Biochemist: The target is a PAAR domain-containing protein: MAQRPVIRKGDTTSHGGVVVTGDETVVIFGQPMARVGDQVTCPRCNGTHVIVEGIETTGSDRKTALEGMKTSCGATLIASQRFYQLG

The starting nanobody, numbered sequentially along its chain, is: QVQLQESGGGLVQAGGSLRLSCAASGGTSSIYIMGWFRQAPGKEREFVAASSWNGIVEYYADSVRGRFTISRDNAKNTVYLEMNSLKPEDTAVYYCAADRRDGLGVRRSSWYSFWGQGTQVTVSS

Modelled complex:
């Protein structure tokens, strides 16, 4: 299975949005890890948006979001770091 | 055989700060995760914080996030726990722990194969 970079608070989406929450108990290069249910902004889509895909991983109460996974409005997540990957 | 030695424990007033160190020796080339657990009298050992290889990923218990910072110096095979804004509830024996795997169990004490002897931290009001 291919490894994919882990998404963090502050990472962007294919719609130009930004992940605005994360798990403060899991910190990757100084930024909280993003999970299913974390909030995402979207400049193209009205309303509130959240991450809807993830994998089971260590250390968090919700599934971990990886690059290429989807938000509730159909945007894909884009990682800003490529050193910590899961899959 | 991996051996872990804690230092830096002691008595401190509430609101104060303390820095714990844990040095690893023997067979250390494949240690992936190093961290800290603590045990207060009459309580089960609980997770405090852990740092993955080279410090890229840091894990924290909810009760210490924002107050404690873990860091790691792989050149010295040493992990540090900077404890700030200490509370009487932080009073415990603090144990260093290490393992060769990173995985779903890093917050559980049963995940860790290597343990130190413990260092006492006492926070008085």
């Amino acid at each position: 299975m291919a490894q994919r970079p882990v998404i963090r608070k502050g990472d962007t989406t294919s719609h130009g949005g930004v992940v605005v929450t994360g798990d403060e108990t899991v910190v990757i290069f100084g930024q909280p890890m993003a999970r299913v249910g974390d909030q995402v902004t979207c400049p193209r889509c009205n309303g509130t948006h959240v991450i809807v895909e993830g994998i089971e991983t260590t250390g968090s109460d919700r599934k971990t979001a990886l690059e290429g996974m989807k938000t509730s409005c159909g945007a894909t997540l884009i990682a800003s770091q490529r050193f910590y990957q899961l899959g | 055989q991996v051996q872990l030695q804690e230092s830096g424990g002691g008595l401190v007033q509430a609101g104060g700060s303390l820095r714990l160190s844990c040095a690893a020796s023997g067979g250390t080339s494949s240690i992936y995760i190093m961290g800290w657990f603590r045990q207060a009298p009459g309580k089960e050992r609980e997770f405090v914080a852990a740092s993955s290889w080279n410090g890229i990923v840091e894990y924290y218990a909810d009760s210490v996030r924002g107050r404690f910072t873990i860091s790691r110096d792989n050149a010295k095979n040493t992990v540090y726990l900077e404890m700030n804004s200490l509370k009487p509830e932080d009073t415990a024996v603090y144990y260093c722990a290490a393992d060769r795997r990173d995985g779903l169990g890093v917050r559980r004490s049963s995940w860790y194969s290597f343990w130190g002897q413990g260092t006492q931290v006492t926070v008085s009001s």

Structural biologist: All structures and binding outcomes here are a model's predictions, not experimental measurements.

Biochemist: The first design is I56D/L104H. The binder's I56, in CDR2, lies against target F29 and shares a backbone hydrogen bond with it, while L104, in CDR3, rests on target T57 and T58. What happens?

Structural biologist: The pair is predicted to be neutral, so the starting design stays. Both new residues keep those contacts, and D56 also reaches target Y84. A bond between backbones can plausibly survive a very different side chain.

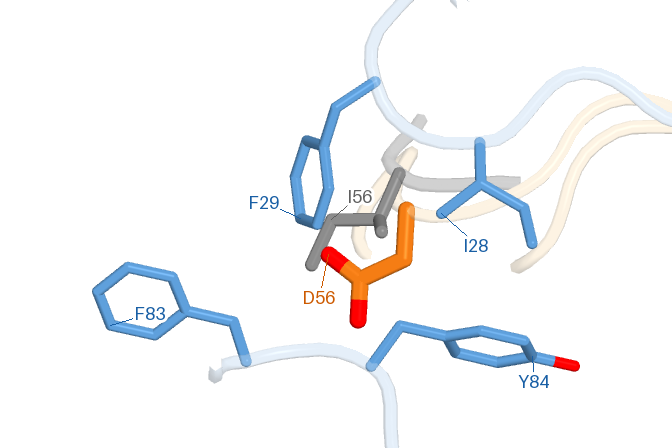
I56D near target I28, F29, F83 and Y84, with the old side chain gray, the new one orange and target residues blue. These views use one predicted model apiece and draw its polar contacts as dashes; the text goes by what most predictions agree on, which may be fewer bonds.

Biochemist: What about D102N/R107T, in CDR3? D102 has no regular contact, while R107 hydrogen-bonds to target T25 and to the backbones of target T25 and G59.

Structural biologist: Predicted affinity falls sharply, and the model cannot place the binder with confidence. Threonine is probably too short to replace arginine's bonds, though D102N may contribute.

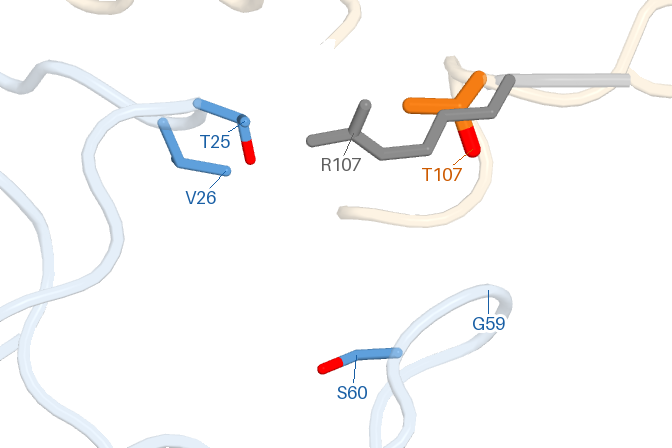
R107T with target T25, V26, G59 and S60.

Biochemist: And Y59F? This CDR2 tyrosine sits against target V26.

Structural biologist: That is a better predicted binder and becomes the best design so far. F59 keeps the V26 contact and also meets target G59. Removing the hydroxyl may let the ring settle more easily beside the nonpolar valine.

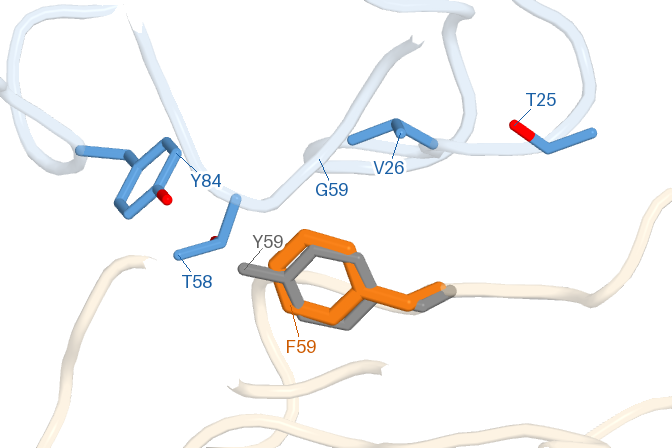
Y59F among target T25, V26, T58, G59 and Y84.

Biochemist: From there, what does F59Y/L104Y do? The binder's F59 touches target V26 and G59, and its L104 touches target T57 and T58.

Structural biologist: It is predicted to destabilize the complex. Y59 retains only V26, Y104 retains only T57, and the binder's R107 loses its bond to target G59. Restoring the hydroxyl presumably undoes the earlier gain, so the effect of L104Y is unclear.

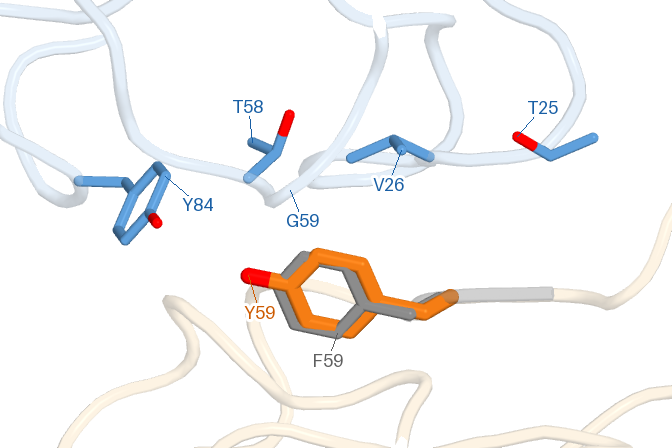
F59Y among target T25, V26, T58, G59 and Y84.

Biochemist: How does E58L/R107Q fare? E58, in CDR2, pairs its backbone with that of target V27, and R107 bonds to target T25 and G59.

Structural biologist: It is far less likely to bind, by the model, and no reliable arrangement emerges. Glutamine can form hydrogen bonds but lacks arginine's reach and charge, which may matter here. I cannot separate that from E58L.

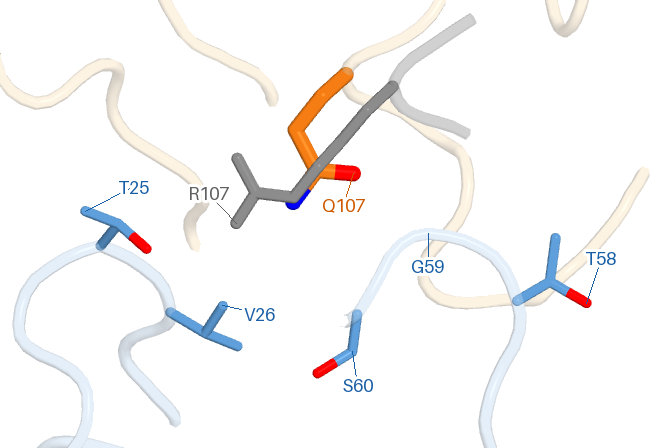
R107Q with target T25, V26, T58, G59 and S60.

Biochemist: Suppose those same residues, with the same contacts, change as E58R/R107A.

Structural biologist: That is predicted to be strongly deleterious, and the binder's placement is again uncertain. Alanine has no side-chain hydrogen bond donor, and an arginine at binder position 58 apparently does not compensate.

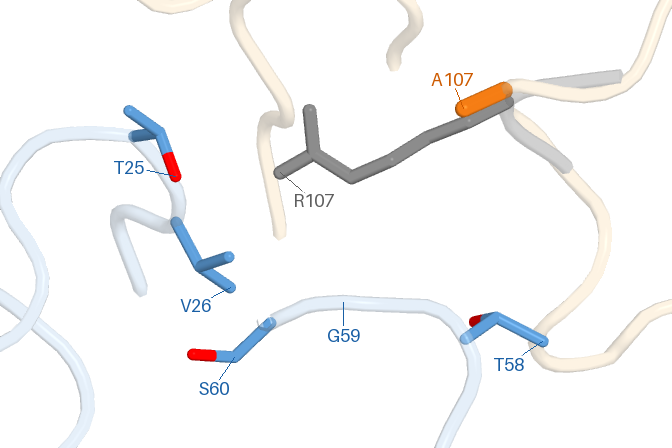
R107A, laid onto the earlier design's pose, with target T25, V26, T58, G59 and S60.

Biochemist: Next is I56V/G103P. I56 lies on target F29, and G103, in CDR3, bonds through its backbone to target T58.

Structural biologist: Predicted affinity holds about level, so neither change is kept. V56 preserves the F29 contacts and adds target F83. P103, which has no backbone NH, only grazes T58, and the binder's L104 no longer rests on that threonine. Small gains and losses may cancel.

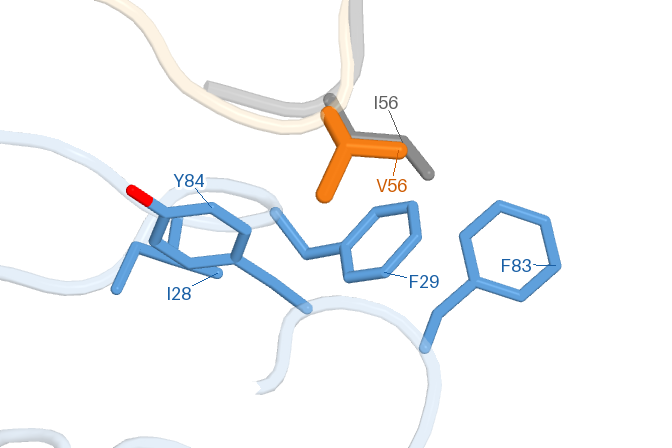
I56V near target I28, F29, F83 and Y84.

Biochemist: What of V106N/R107D? V106, in CDR3, just brushes target T58, while R107 has its bonds to target T25 and G59.

Structural biologist: This is a poorer predicted binder. Neither new residue holds a contact, and the binder's F59 loses target G59. A short, negative aspartate seems ill suited to backbone carbonyls, which are arginine's likely partners, although V106N may share the blame.

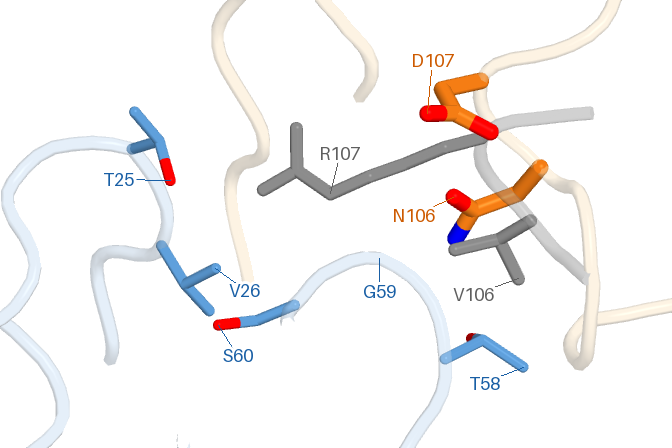
V106N/R107D with target T25, V26, T58, G59 and S60.

Biochemist: And G103V/L104I? G103 has its backbone bond to target T58, and L104 leans on target T57 and T58.

Structural biologist: The predicted effect is neutral, and the best design so far stands. V103 keeps the bond. I104 gives up T57 but stays against T58 and gains a backbone bond to it, so this stretch appears able to meet the target in several ways.

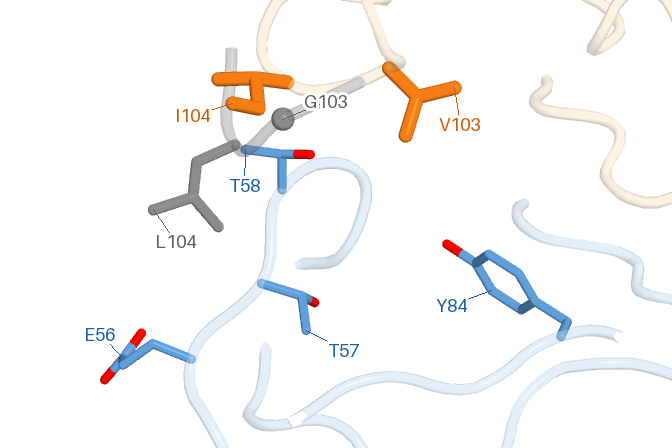
G103V/L104I near target E56, T57, T58 and Y84.

Biochemist: How about G103R/G105N? G103 bonds to target T58, which G105, in the same binder loop, scarcely reaches.

Structural biologist: Predicted affinity rises, and both changes are carried forward. N105 now sits against T58, while R103 has no lasting contact. Asparagine may fill space that glycine leaves empty, but this design alone cannot assign the credit.

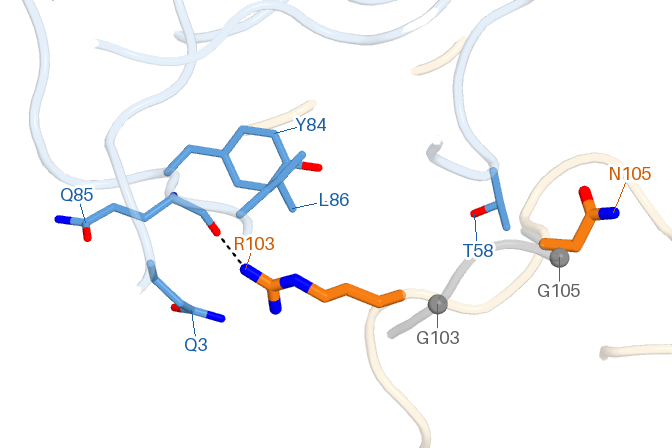
G103R/G105N with target Q3, T58, Y84, Q85 and L86.

Biochemist: On that background, what does E58K/R107K do? E58 pairs with the backbone of target V27, and R107 still bonds to target T25 and G59.

Structural biologist: The design is less likely to bind, by the model. K58 keeps the backbone pairing, but K107 merely skims T25. That suggests positive charge is not enough, and that arginine's flat, hydrogen-bonding guanidinium group matters.

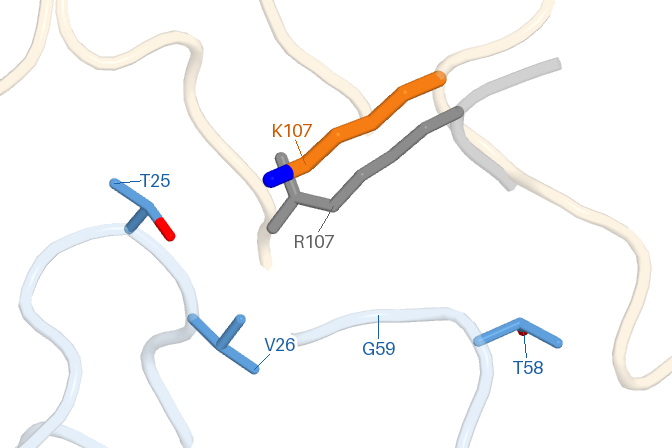
R107K with target T25, V26, T58 and G59.

Biochemist: Take I56Y/F59V. I56 has its backbone bond and side-chain contact with target F29, and F59 now rests on just target V26.

Structural biologist: That is a much poorer predicted binder. Both positions keep their partners, yet the binder's framework residue Y60 loses target V27, and its R107 loses the backbone of target T25. The F59 ring may support these neighbors in a way valine cannot, though I56Y could also contribute.

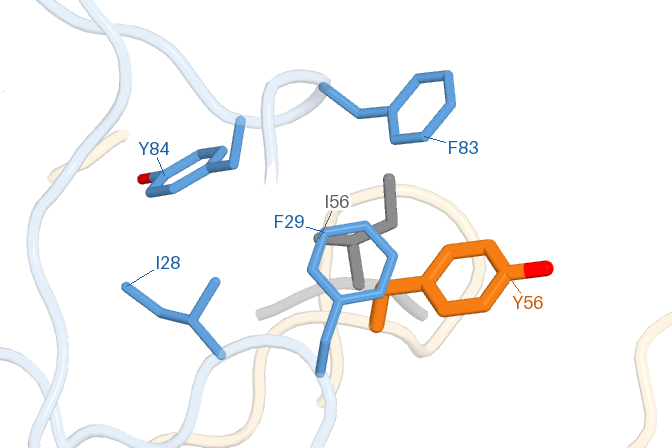
I56Y near target I28, F29, F83 and Y84.

Biochemist: What about N105F alone, where the asparagine lies against target T58?

Structural biologist: It is predicted to be deleterious. F105 still touches T58 and even adds a backbone hydrogen bond to it, so the contacts do not explain the decline.

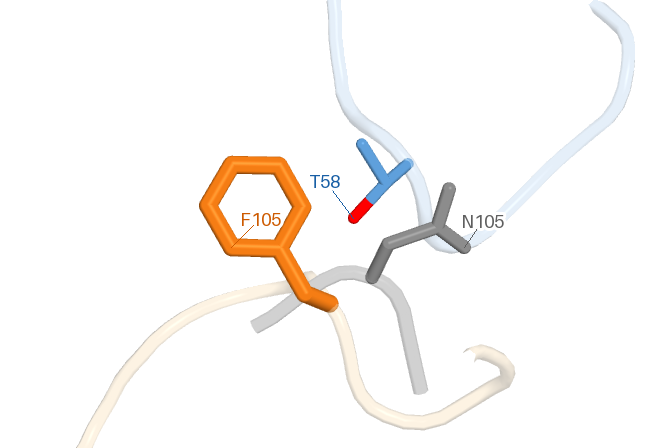
N105F beside target T58.

Biochemist: And R107Y alone, replacing the arginine that bonds to target T25 and G59?

Structural biologist: Predicted affinity falls. Y107 lies against G59 but makes none of those hydrogen bonds, and the binder's L104 loses a backbone bond to target T58. With no accompanying change, this is the clearest sign that the arginine itself matters.

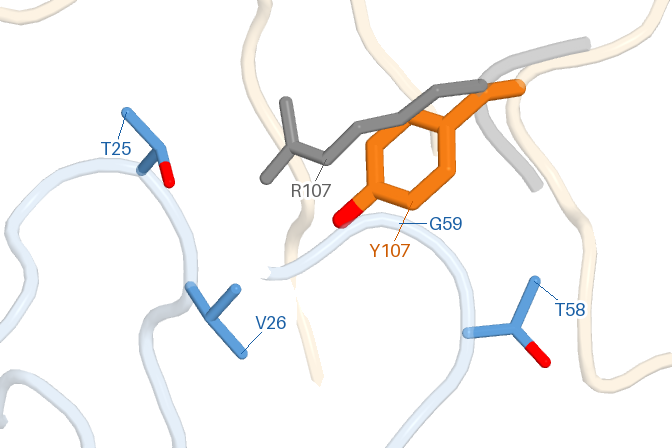
R107Y with target T25, V26, T58 and G59.

Biochemist: What happens with R103F? R103 has no consistent partner on the target.

Structural biologist: Predicted binding is about the same, so R103 stays. F103 finds no partner either, which probably explains why a charge and an aromatic ring serve equally well.

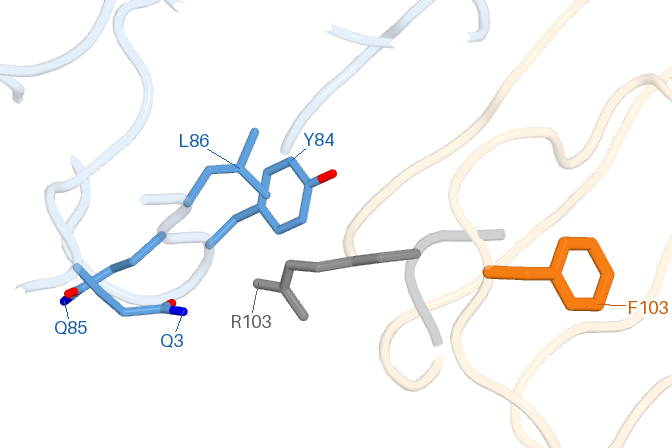
R103F with target Q3, Y84, Q85 and L86.

Biochemist: Consider F59D/R107N, which changes the ring on target V26 and the arginine on target T25 and G59.

Structural biologist: The pair is predicted to destabilize the complex severely, leaving no trustworthy structure to inspect. A charge beside nonpolar V26 and a shorter hydrogen bond donor at binder position 107 are both plausible causes.

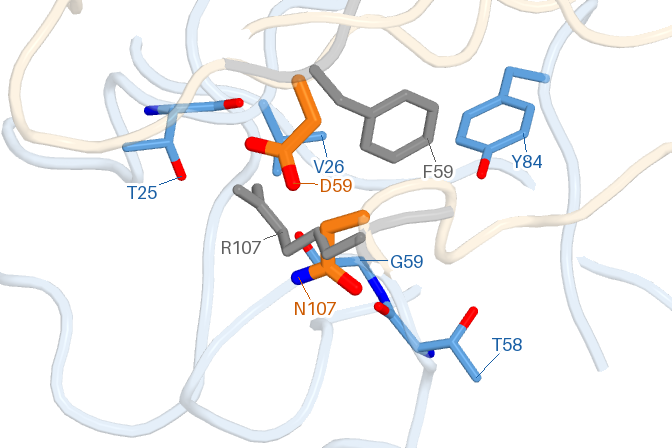
F59D/R107N, laid onto the earlier design's pose, with target T25, V26, T58, G59 and Y84.

Biochemist: How does W53H/W111D fare? W53 is in CDR2 and W111 in CDR3, and neither keeps in contact with the target.

Structural biologist: The pair is predicted to be beneficial and gives the best design so far. H53 lies against target Y84, while D111 makes no steady contact. The smaller ring may fit better beside that tyrosine, but an indirect effect of W111D on its loop is also possible.

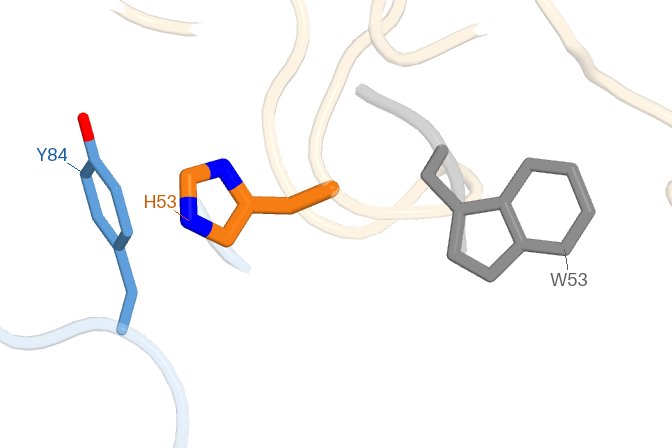
W53H beside target Y84.

Biochemist: From there, what about H53L/F59T? H53 touches target Y84, and F59 touches target V26.

Structural biologist: By the model, this design is much less likely to bind, and its position on the target is unresolved. As with valine and aspartate, losing the ring at binder position 59 may be costly, though H53L removes a ring as well.

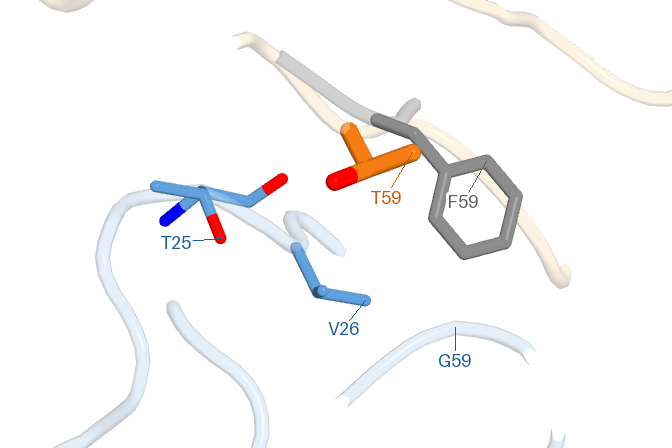
F59T, laid onto the earlier design's pose, with target T25, V26 and G59.

Biochemist: And R103G? That arginine still has no regular target contact.

Structural biologist: The change is predicted to be neutral and is not kept. G103 holds no contact either. Since glycine can return at no evident cost, the earlier gain from G103R/G105N probably comes from N105.

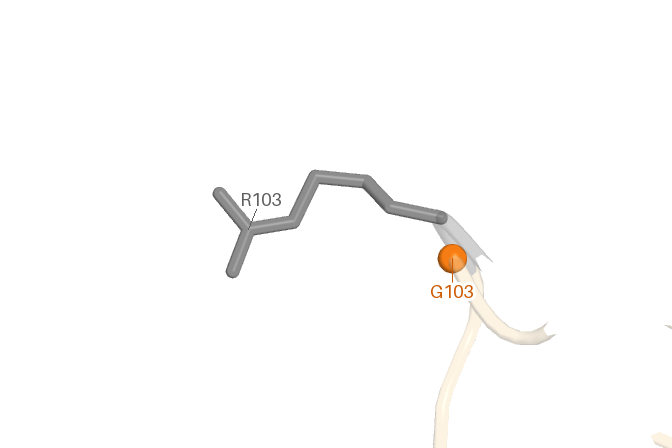
R103G, with no target residue close enough to be drawn.

Biochemist: Which design is best overall?

Structural biologist: The one carrying W53H/Y59F/G103R/G105N/W111D. It is a far better predicted binder than the start, with a confidently modelled interface. Its sequence is: QVQLQESGGGLVQAGGSLRLSCAASGGTSSIYIMGWFRQAPGKEREFVAASSHNGIVEFYADSVRGRFTISRDNAKNTVYLEMNSLKPEDTAVYYCAADRRDRLNVRRSSDYSFWGQGTQVTVSS

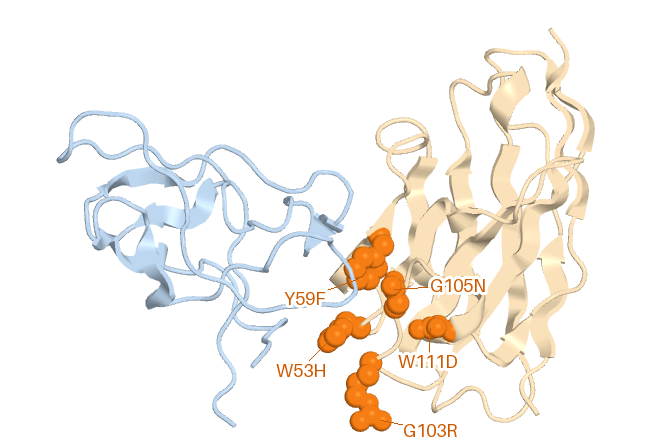
The whole final complex, with the target pale blue, the binder pale orange and side chains that differ from the start as orange spheres.

Biochemist: So what does this target want from a binder?

Structural biologist: The predictions favor backbone pairing along the target's strand and its flanking residues, with binder I56, E58 and Y60 bonding to target F29, V27 and T25, respectively. Around that, binder V57 rests on target I28 and Y84, H53 on target Y84, and R65 on target E24, while the backbone of L104 bonds to target T58.

Among the binder's side chains, they favor arginine at 107, to hydrogen-bond with target T25 and G59, and phenylalanine at 59, to cover target V26. Asparagine appears preferable at 105, although it is not among the final design's steady contacts, and H53 and D111 are supported only as a pair. Position 103 accepts very different residues, and 56 and 104 tolerate some variation.

The predictions argue against phenylalanine at 105, against tyrosine or a small side chain at 59, and against replacing R107, even with lysine. The evidence on small residues at 59, and on most replacements at 107, comes from paired changes, so their individual costs remain uncertain.